A binder for this site has to solve a problem of mixed chemistry. Aromatic and aliphatic side chains lie among charged groups and exposed backbone, and covering a greasy patch can mean stripping water from a polar neighbour. The target is a phage tail assembly chaperone-like domain-containing protein from Flavobacterium, and the design is a 72-residue minibinder. All structures and binding effects described here are predicted by computer, not measured in a laboratory.

The target sequence: MYKGSYSEDGTYTGFYVEGIHENIPQPNIELTEDEWHQALSKNYKVVNGKHTYSSFIQNQEEILSNLRITRNLLLAESDWTQLEDSPLSEDKKDEWKNYREELRDLTNLDNLTNIIWPLKPL

The starting binder: GEYTFSFPISKEKASQLFGISEEAAERNLPLLERLFIPYLSRMMHLEVFEVEVEFEDEEFYYVTFKARPPNN

Structure prediction before any mutation:
Amino acid sequence: MYKGSYSEDGTYTGFYVEGIHENIPQPNIELTEDEWHQALSKNYKVVNGKHTYSSFIQNQEEILSNLRITRNLLLAESDWTQLEDSPLSEDKKDEWKNYREELRDLTNLDNLTNIIWPLKPL
Amino acid sequence: GEYTFSFPISKEKASQLFGISEEAAERNLPLLERLFIPYLSRMMHLEVFEVEVEFEDEEFYYVTFKARPPNN
Repeated sequence: MYKGSYSEDGTYTGFYVEGIHENIPQPNIELTEDEWHQALSKNYKVVNGKHTYSSFIQNQEEILSNLRITRNLLLAESDWTQLEDSPLSEDKKDEWKNYREELRDLTNLDNLTNIIWPLKPL
Repeated sequence: GEYTFSFPISKEKASQLFGISEEAAERNLPLLERLFIPYLSRMMHLEVFEVEVEFEDEEFYYVTFKARPPNN
């Protein structure tokens, strides 16, 4: 059995599974597995206490937050390539350095609707 | 323990959610899988450590992820 917590505007803020999570934030509603899938698959929110289909409204601050989190994850996963004792050749270190610089530059974009993520070397 | 979940997500929603085109995501599947990790960790309030995405369907990605309780 799933539960979905939501904000005042009805946006889901978390999904919880009975038997896994102990403290589920209020307000929340009970969701069937199908409703949980719907909430992840398409644009749903809570309206008048009910799981309701809704139009998606893109939020630039949320996109930027997701961008930063993912960029930082990719930078952390590639930190080993820049260590003094890394086994990489100098040419490979430079490829990874350029990749990491492109990752850092993503946060300077004016348009967050078609982000082009750099490809990992190798 | 370890938990495994699966769900479909429309390619349109995934593109809007992550700011990435379908073409870019499908050209770099490991990136798409990594984009799901912090999002699903936040939404499930679990530590997500593995994501696999199947994209052969025309409209949906099928996402399978593994998670464990956060250490607290």

Each round makes one swap in the running best, and the swap is carried forward only if the design ranks higher.

The binder's Phe7, in its first strand, rests against the target's His37 and Leu40. What happens with leucine in place of Phe7?

The design ranks far lower than the start, and no reliable bound arrangement is predicted. Leucine is also hydrophobic, so the size and flat shape of the ring probably matter as well.

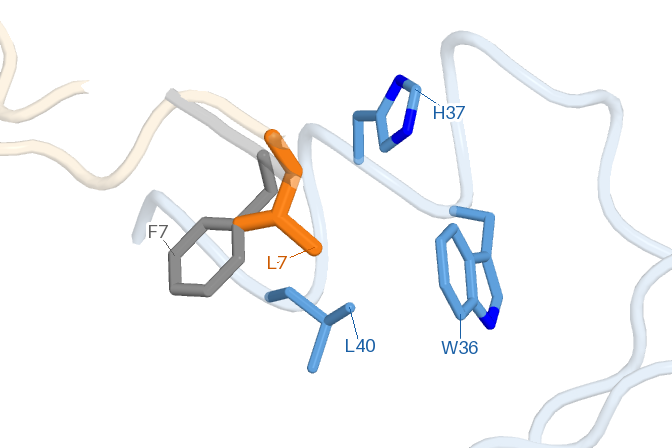
Leucine (orange) in place of the binder's Phe7 (gray), with the target's Trp36, His37 and Leu40 in blue. The close-ups each come from a single predicted structure, whose polar contacts are dashed; the text goes by what most predictions agree on, which may be fewer bonds.

Phe18, in the binder's first helix, only grazes the target's Ile115. How does aspartate in place of Phe18 fare?

It ranks far lower, with a placement too uncertain to read contacts from. Since the ring hardly meets the target, it may instead support the binder's own fold, a job that suits a small, charged side chain poorly.

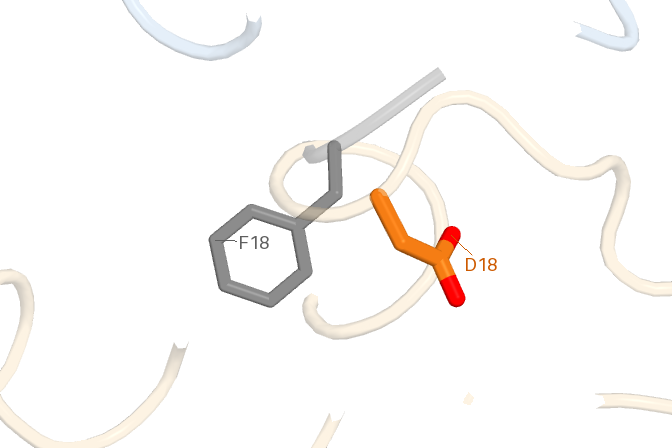
Aspartate in place of the binder's Phe18, with no target residue near enough to draw.

The binder's loop residue His45 lies against the target's Tyr16 and hydrogen-bonds to it. What does proline in place of His45 do?

This swap sends the design far lower, and the binder has no dependable position on the target. Proline cannot make histidine's side-chain hydrogen bond, and its rigid backbone may also distort the loop.

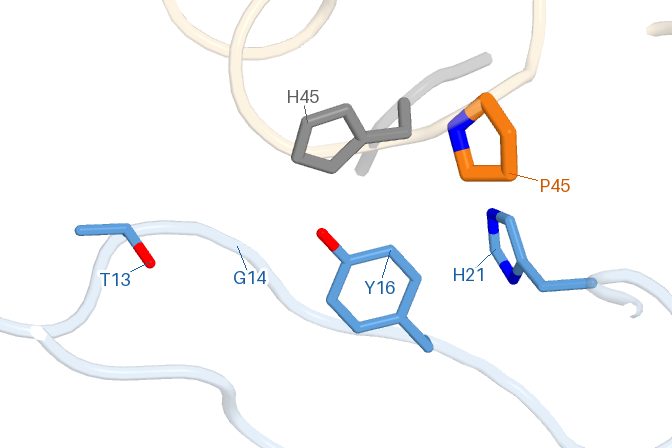
Proline in place of the binder's His45, laid onto the earlier pose beside the target's Thr13, Gly14, Tyr16 and His21.

Gln16, in the binder's first helix, touches the target's Phe56. Where does tyrosine in place of Gln16 leave the design?

It ranks higher and becomes the running best. The tyrosine keeps the contact with the target's Phe56 and reaches Gln58, Glu62 and Ile63, hydrogen-bonding to Glu62 and, through the backbone, to Asn66. A broad ring with a polar tip probably suits this partly greasy, partly polar patch.

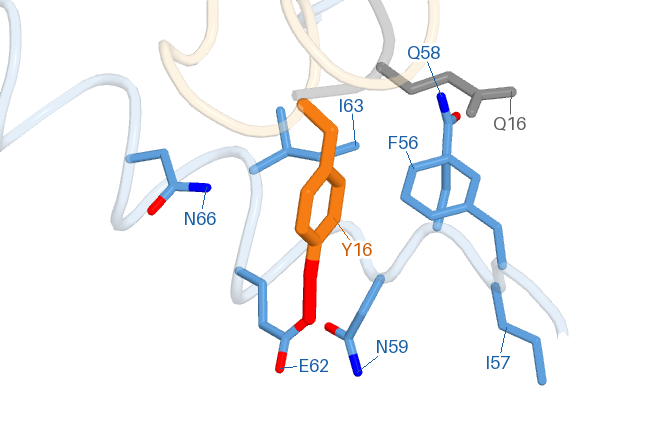
Tyrosine in place of the binder's Gln16, among target residues including Phe56, Gln58, Glu62, Ile63 and Asn66.

In the new running best, the binder's Phe7 sits against the target's Trp36 and Leu40. What comes of histidine in place of Phe7?

The variant ranks lower. Histidine touches both residues and hydrogen-bonds to the target's His37, but the binder's Ser6 and Pro8 lose their own contacts with His37. A smaller, polar ring seems a poorer match for this hydrophobic spot, even with the new bond.

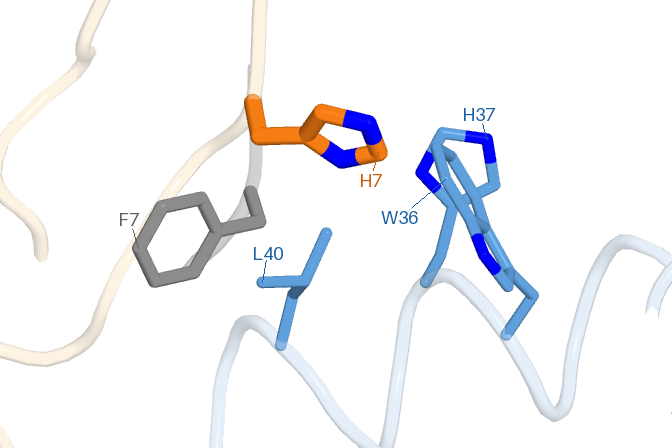
Histidine in place of the binder's Phe7, beside the target's Trp36, His37 and Leu40.

On the same binder strand, Phe5 meets the target's Val17 and Trp36. How does isoleucine in place of Phe5 compare?

It ranks lower than the running best. Isoleucine just brushes Trp36, and the binder's Phe7 loses that residue too. The shorter, branched side chain probably cannot span the surface that the ring covers.

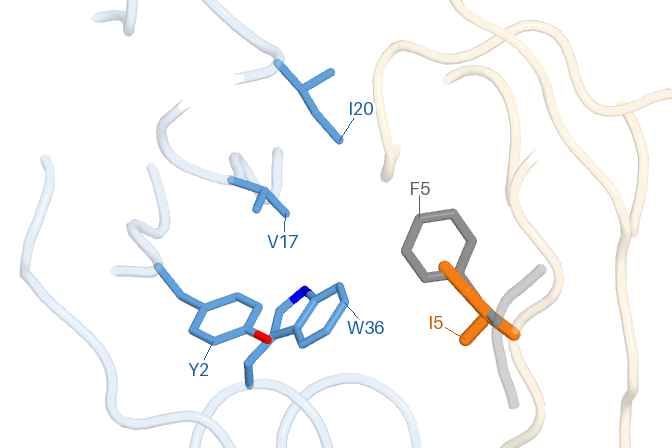
Isoleucine in place of the binder's Phe5, with the target's Tyr2, Val17, Ile20 and Trp36.

Met43, in the binder's third helix, leans on the target's Phe15, and their backbones share a hydrogen bond. What is the effect of phenylalanine in place of Met43?

The design falls far lower in rank. Both interactions survive and the ring also touches the target's Thr13, so the local contacts do not explain the drop. Elsewhere, the binder's Phe7 and Pro8 lose contacts with the target's Trp36 and Ser41 respectively, hinting that a rigid ring shifts the binder where flexible methionine fits.

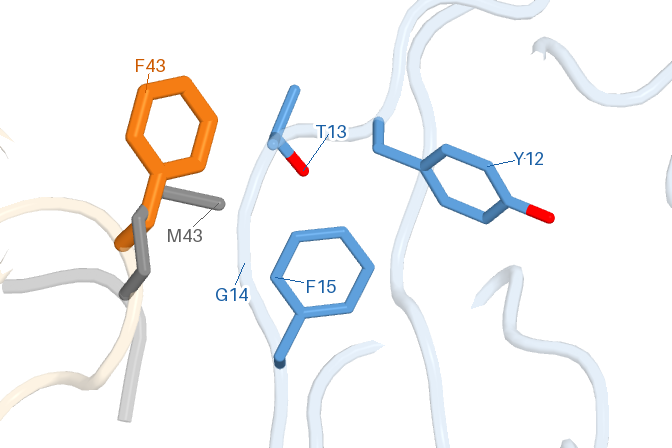
Phenylalanine in place of the binder's Met43, along the target's Tyr12, Thr13, Gly14 and Phe15.

What about methionine in place of Phe7, the binder ring that covers the target's Trp36 and Leu40?

This design ranks lower. Methionine reaches both residues and the target's His37, while the binder's Pro8 comes away from His37. Taken with leucine and histidine, the result suggests that this position favors a side chain that is both aromatic and nonpolar.

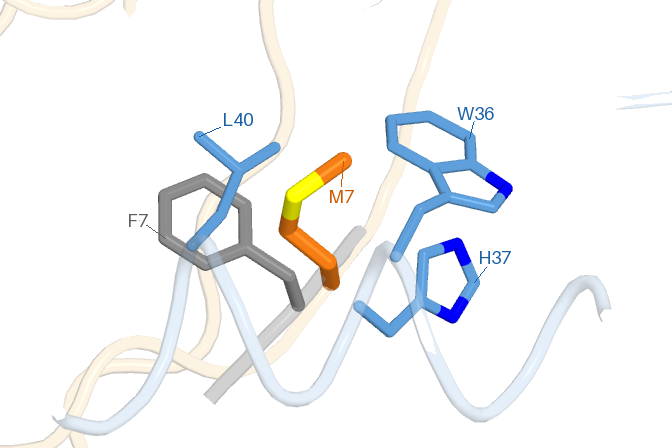
Methionine in place of the binder's Phe7, near the target's Trp36, His37 and Leu40.

The binder's Met44, in the third helix, contacts the target's Trp36 and makes a backbone hydrogen bond to its His21. What follows from serine in place of Met44?

The result ranks far lower. The backbone bond remains, but neither this residue nor the binder's Phe7 now touches Trp36. Small, polar serine probably leaves a gap in the hydrophobic cluster around that tryptophan.

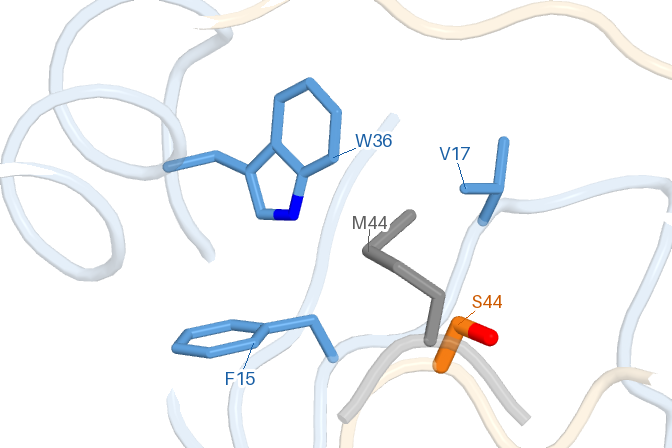
Serine in place of the binder's Met44, with the target's Phe15, Val17 and Trp36.

Arg27, in the binder's second helix, makes only glancing contact with the target's Trp117. How does the ranking respond to lysine in place of Arg27?

It moves lower. Lysine keeps the positive charge but finds no consistent partner on the target, and contacts shift elsewhere in the interface. Arginine's longer reach may matter, though the contacts give no clear explanation.

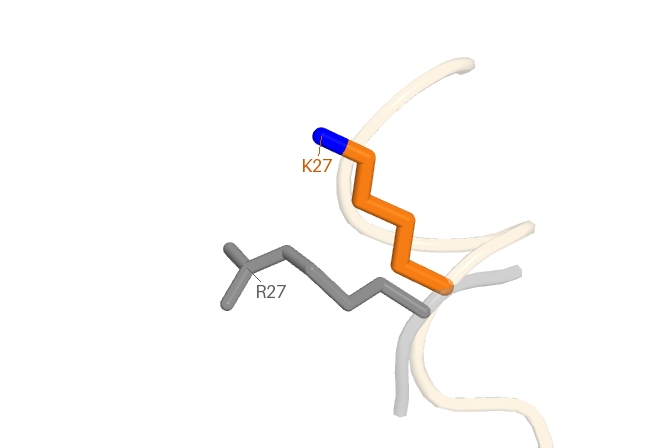
Lysine in place of the binder's Arg27, with the old binder laid onto the new pose and no target residue near enough to draw.

Leu35, in the binder's third helix, presses against the target's Thr70. What changes with glutamine in place of Leu35?

The rank stays about the same, so the running best keeps leucine. Glutamine hydrogen-bonds to Thr70. Threonine offers both a methyl and a hydroxyl group, which may allow an even trade of packing for a polar contact.

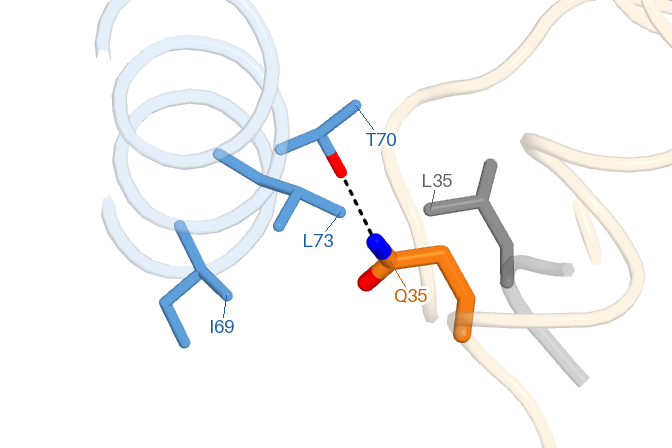
Glutamine in place of the binder's Leu35, facing the target's Ile69, Thr70 and Leu73.

The binder's Ile9, in the first strand, rests on the target's Ser41. Where does valine in place of Ile9 rank?

It ranks lower. Valine only skims the target's Leu40 and Ser41, and the binder's Phe5, Ser6 and Phe7 each give up a contact. Removing a little bulk here may unsettle the whole strand.

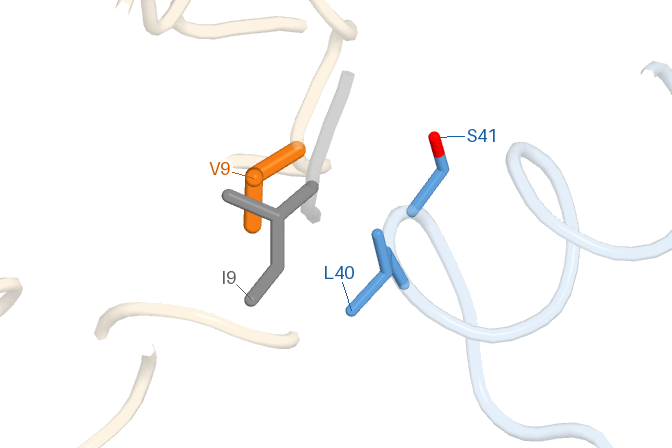
Valine in place of the binder's Ile9, beside the target's Leu40 and Ser41.

The binder's Tyr16 spans the target's Phe56, Gln58, Glu62 and Ile63, with hydrogen bonds to Glu62 and Asn66. What does asparagine in place of Tyr16 bring?

It brings a lower rank. Asparagine scarcely reaches Gln58 and Ile63, and the hydrogen bonds disappear. As with the original glutamine, an amide appears unable to cover this patch as the ring does.

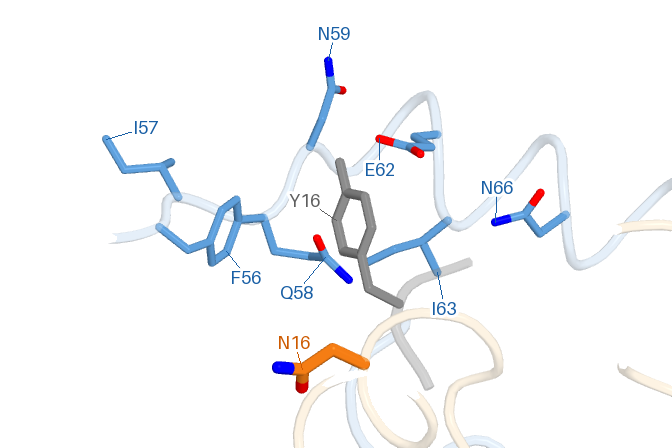
Asparagine in place of the binder's Tyr16, among target residues including Phe56, Gln58, Glu62 and Ile63.

In the running best, the binder's Phe18 makes a backbone hydrogen bond to the target's Thr70. How does a round with isoleucine in place of Phe18 turn out?

The variant ranks lower. The bond persists, so the contacts do not account for the loss. Together with the aspartate result, this suggests that the large ring helps pack the binder itself.

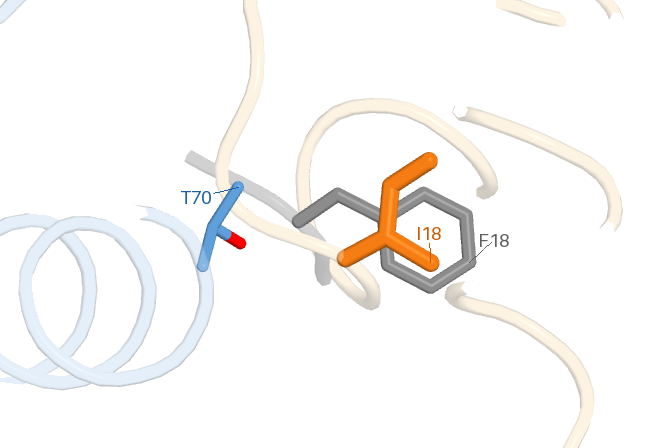
Isoleucine in place of the binder's Phe18, next to the target's Thr70.

What happens with leucine in place of Ile9, where the binder's first strand meets the target's Ser41?

The design ranks about level with the running best, and isoleucine stays. Like valine, leucine only lightly touches the target's Leu40 and Ser41, yet the strand's other contacts hold. Side-chain volume therefore seems to count for more here than direct contact.

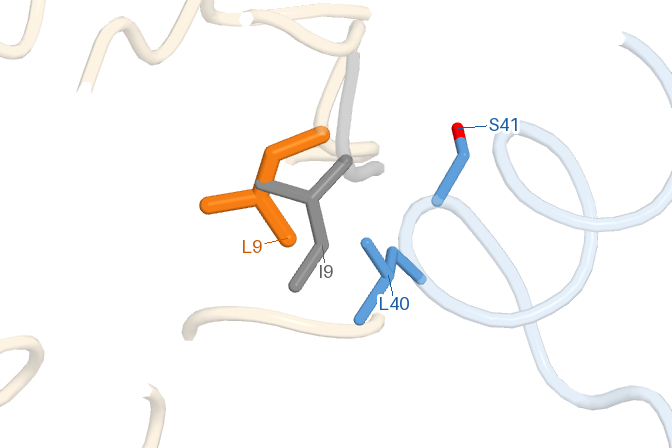
Leucine in place of the binder's Ile9, with the target's Leu40 and Ser41.

Leu46, in the loop after the binder's third helix, lies against the target's His21. How does aspartate in place of Leu46 do?

It ranks far lower. Aspartate hardly meets His21, and the binder's Tyr3, Phe5 and Ser6 lose contacts with the target's Ile20, Val17 and His37 respectively. A charge beside this greasy surface is probably costly to strip of water and may dislodge the first strand.

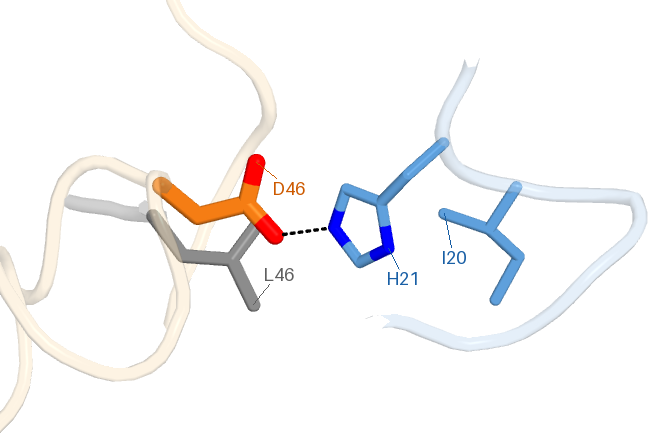
Aspartate in place of the binder's Leu46, near the target's Ile20 and His21.

Phe60, in the binder's third strand, sits against the target's Lys42. What results from tyrosine in place of Phe60?

The design ranks higher, and this swap joins the binder's Tyr16 in the running best. Tyrosine keeps the packing and adds a hydrogen bond to Lys42, most likely through its hydroxyl. The binder's Tyr16 also gains a bond to the backbone of the target's Asn59, and the binder's Arg34 reaches the target's Leu73, so the benefit may not be wholly local.

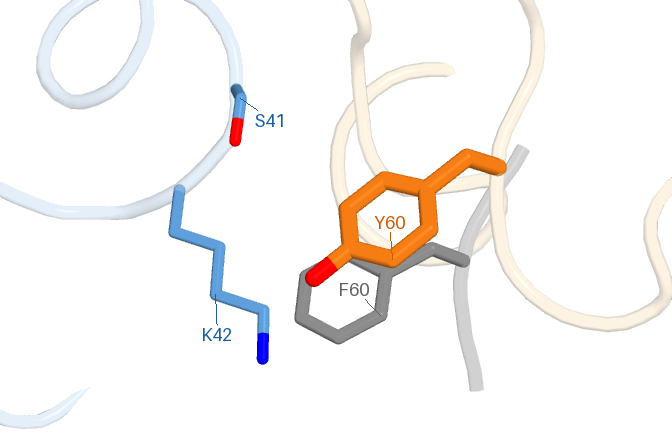
Tyrosine in place of the binder's Phe60, beside the target's Ser41 and Lys42.

The binder's Leu35 now contacts both Thr70 and Leu73 of the target. What is the outcome with tyrosine in place of Leu35?

The rank is far lower. Tyrosine settles against the target's Trp117 instead, while the binder's Tyr16 and Phe18 lose their backbone hydrogen bonds to the target's Asn66 and Thr70. The ring is probably too bulky for a space that accepts leucine or glutamine.

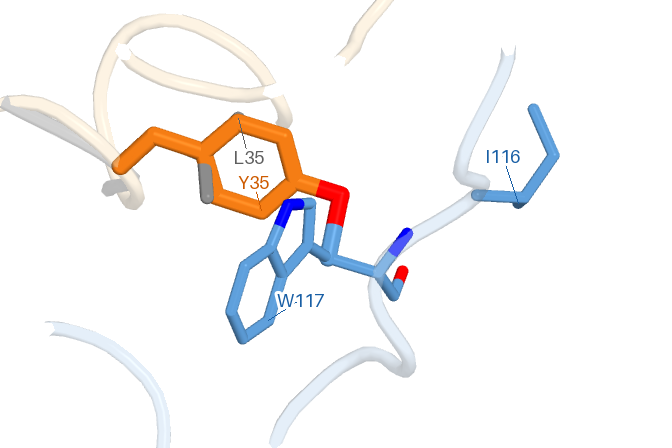
Tyrosine in place of the binder's Leu35, with the old binder laid onto the new pose near the target's Ile116 and Trp117.

The best design overall carries tyrosine in place of Gln16 and tyrosine in place of Phe60. It ranks far higher than the start, and its interface is predicted with confidence.

Its sequence: GEYTFSFPISKEKASYLFGISEEAAERNLPLLERLFIPYLSRMMHLEVFEVEVEFEDEEYYYVTFKARPPNN

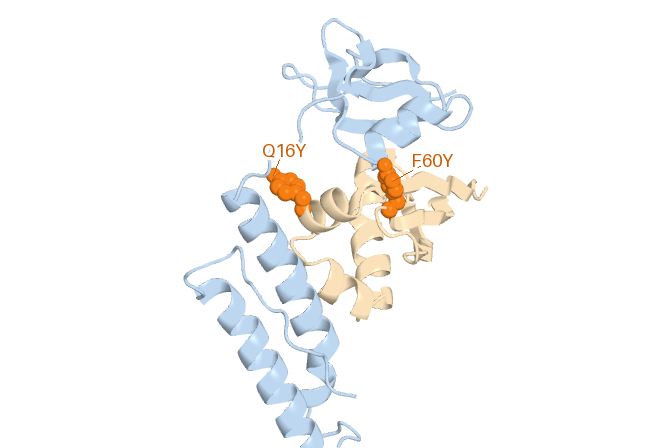
The whole final complex, with the target in pale blue, the binder in pale orange and the side chains that differ from the start as orange spheres.

The predictions favor a binder that covers the hydrophobic surface around the target's Trp36 with well-fitted nonpolar side chains: phenylalanine at binder positions 5 and 7, and methionine at 44. Alongside, they favor the binder's flexible Met43 against the target's Phe15, its His45 bonded to the target's Tyr16, and its Leu46 against the target's His21. Where the target offers packing and a polar partner together, tyrosine improves predicted binding, at binder position 16 near the target's Phe56 and Glu62, and at 60 against the target's Lys42.

Among the binder's supporting positions, the predictions prefer phenylalanine at 18 and arginine at 27, and accept isoleucine or leucine at 9 and leucine or glutamine at 35. They argue against aspartate at 18 or 46, proline at 45, bulky rings at 35 or 43, and smaller side chains at 5, 7, 9, 16, 18 or 44. An added hydrogen bond is expected to help most when the packing already in place is preserved.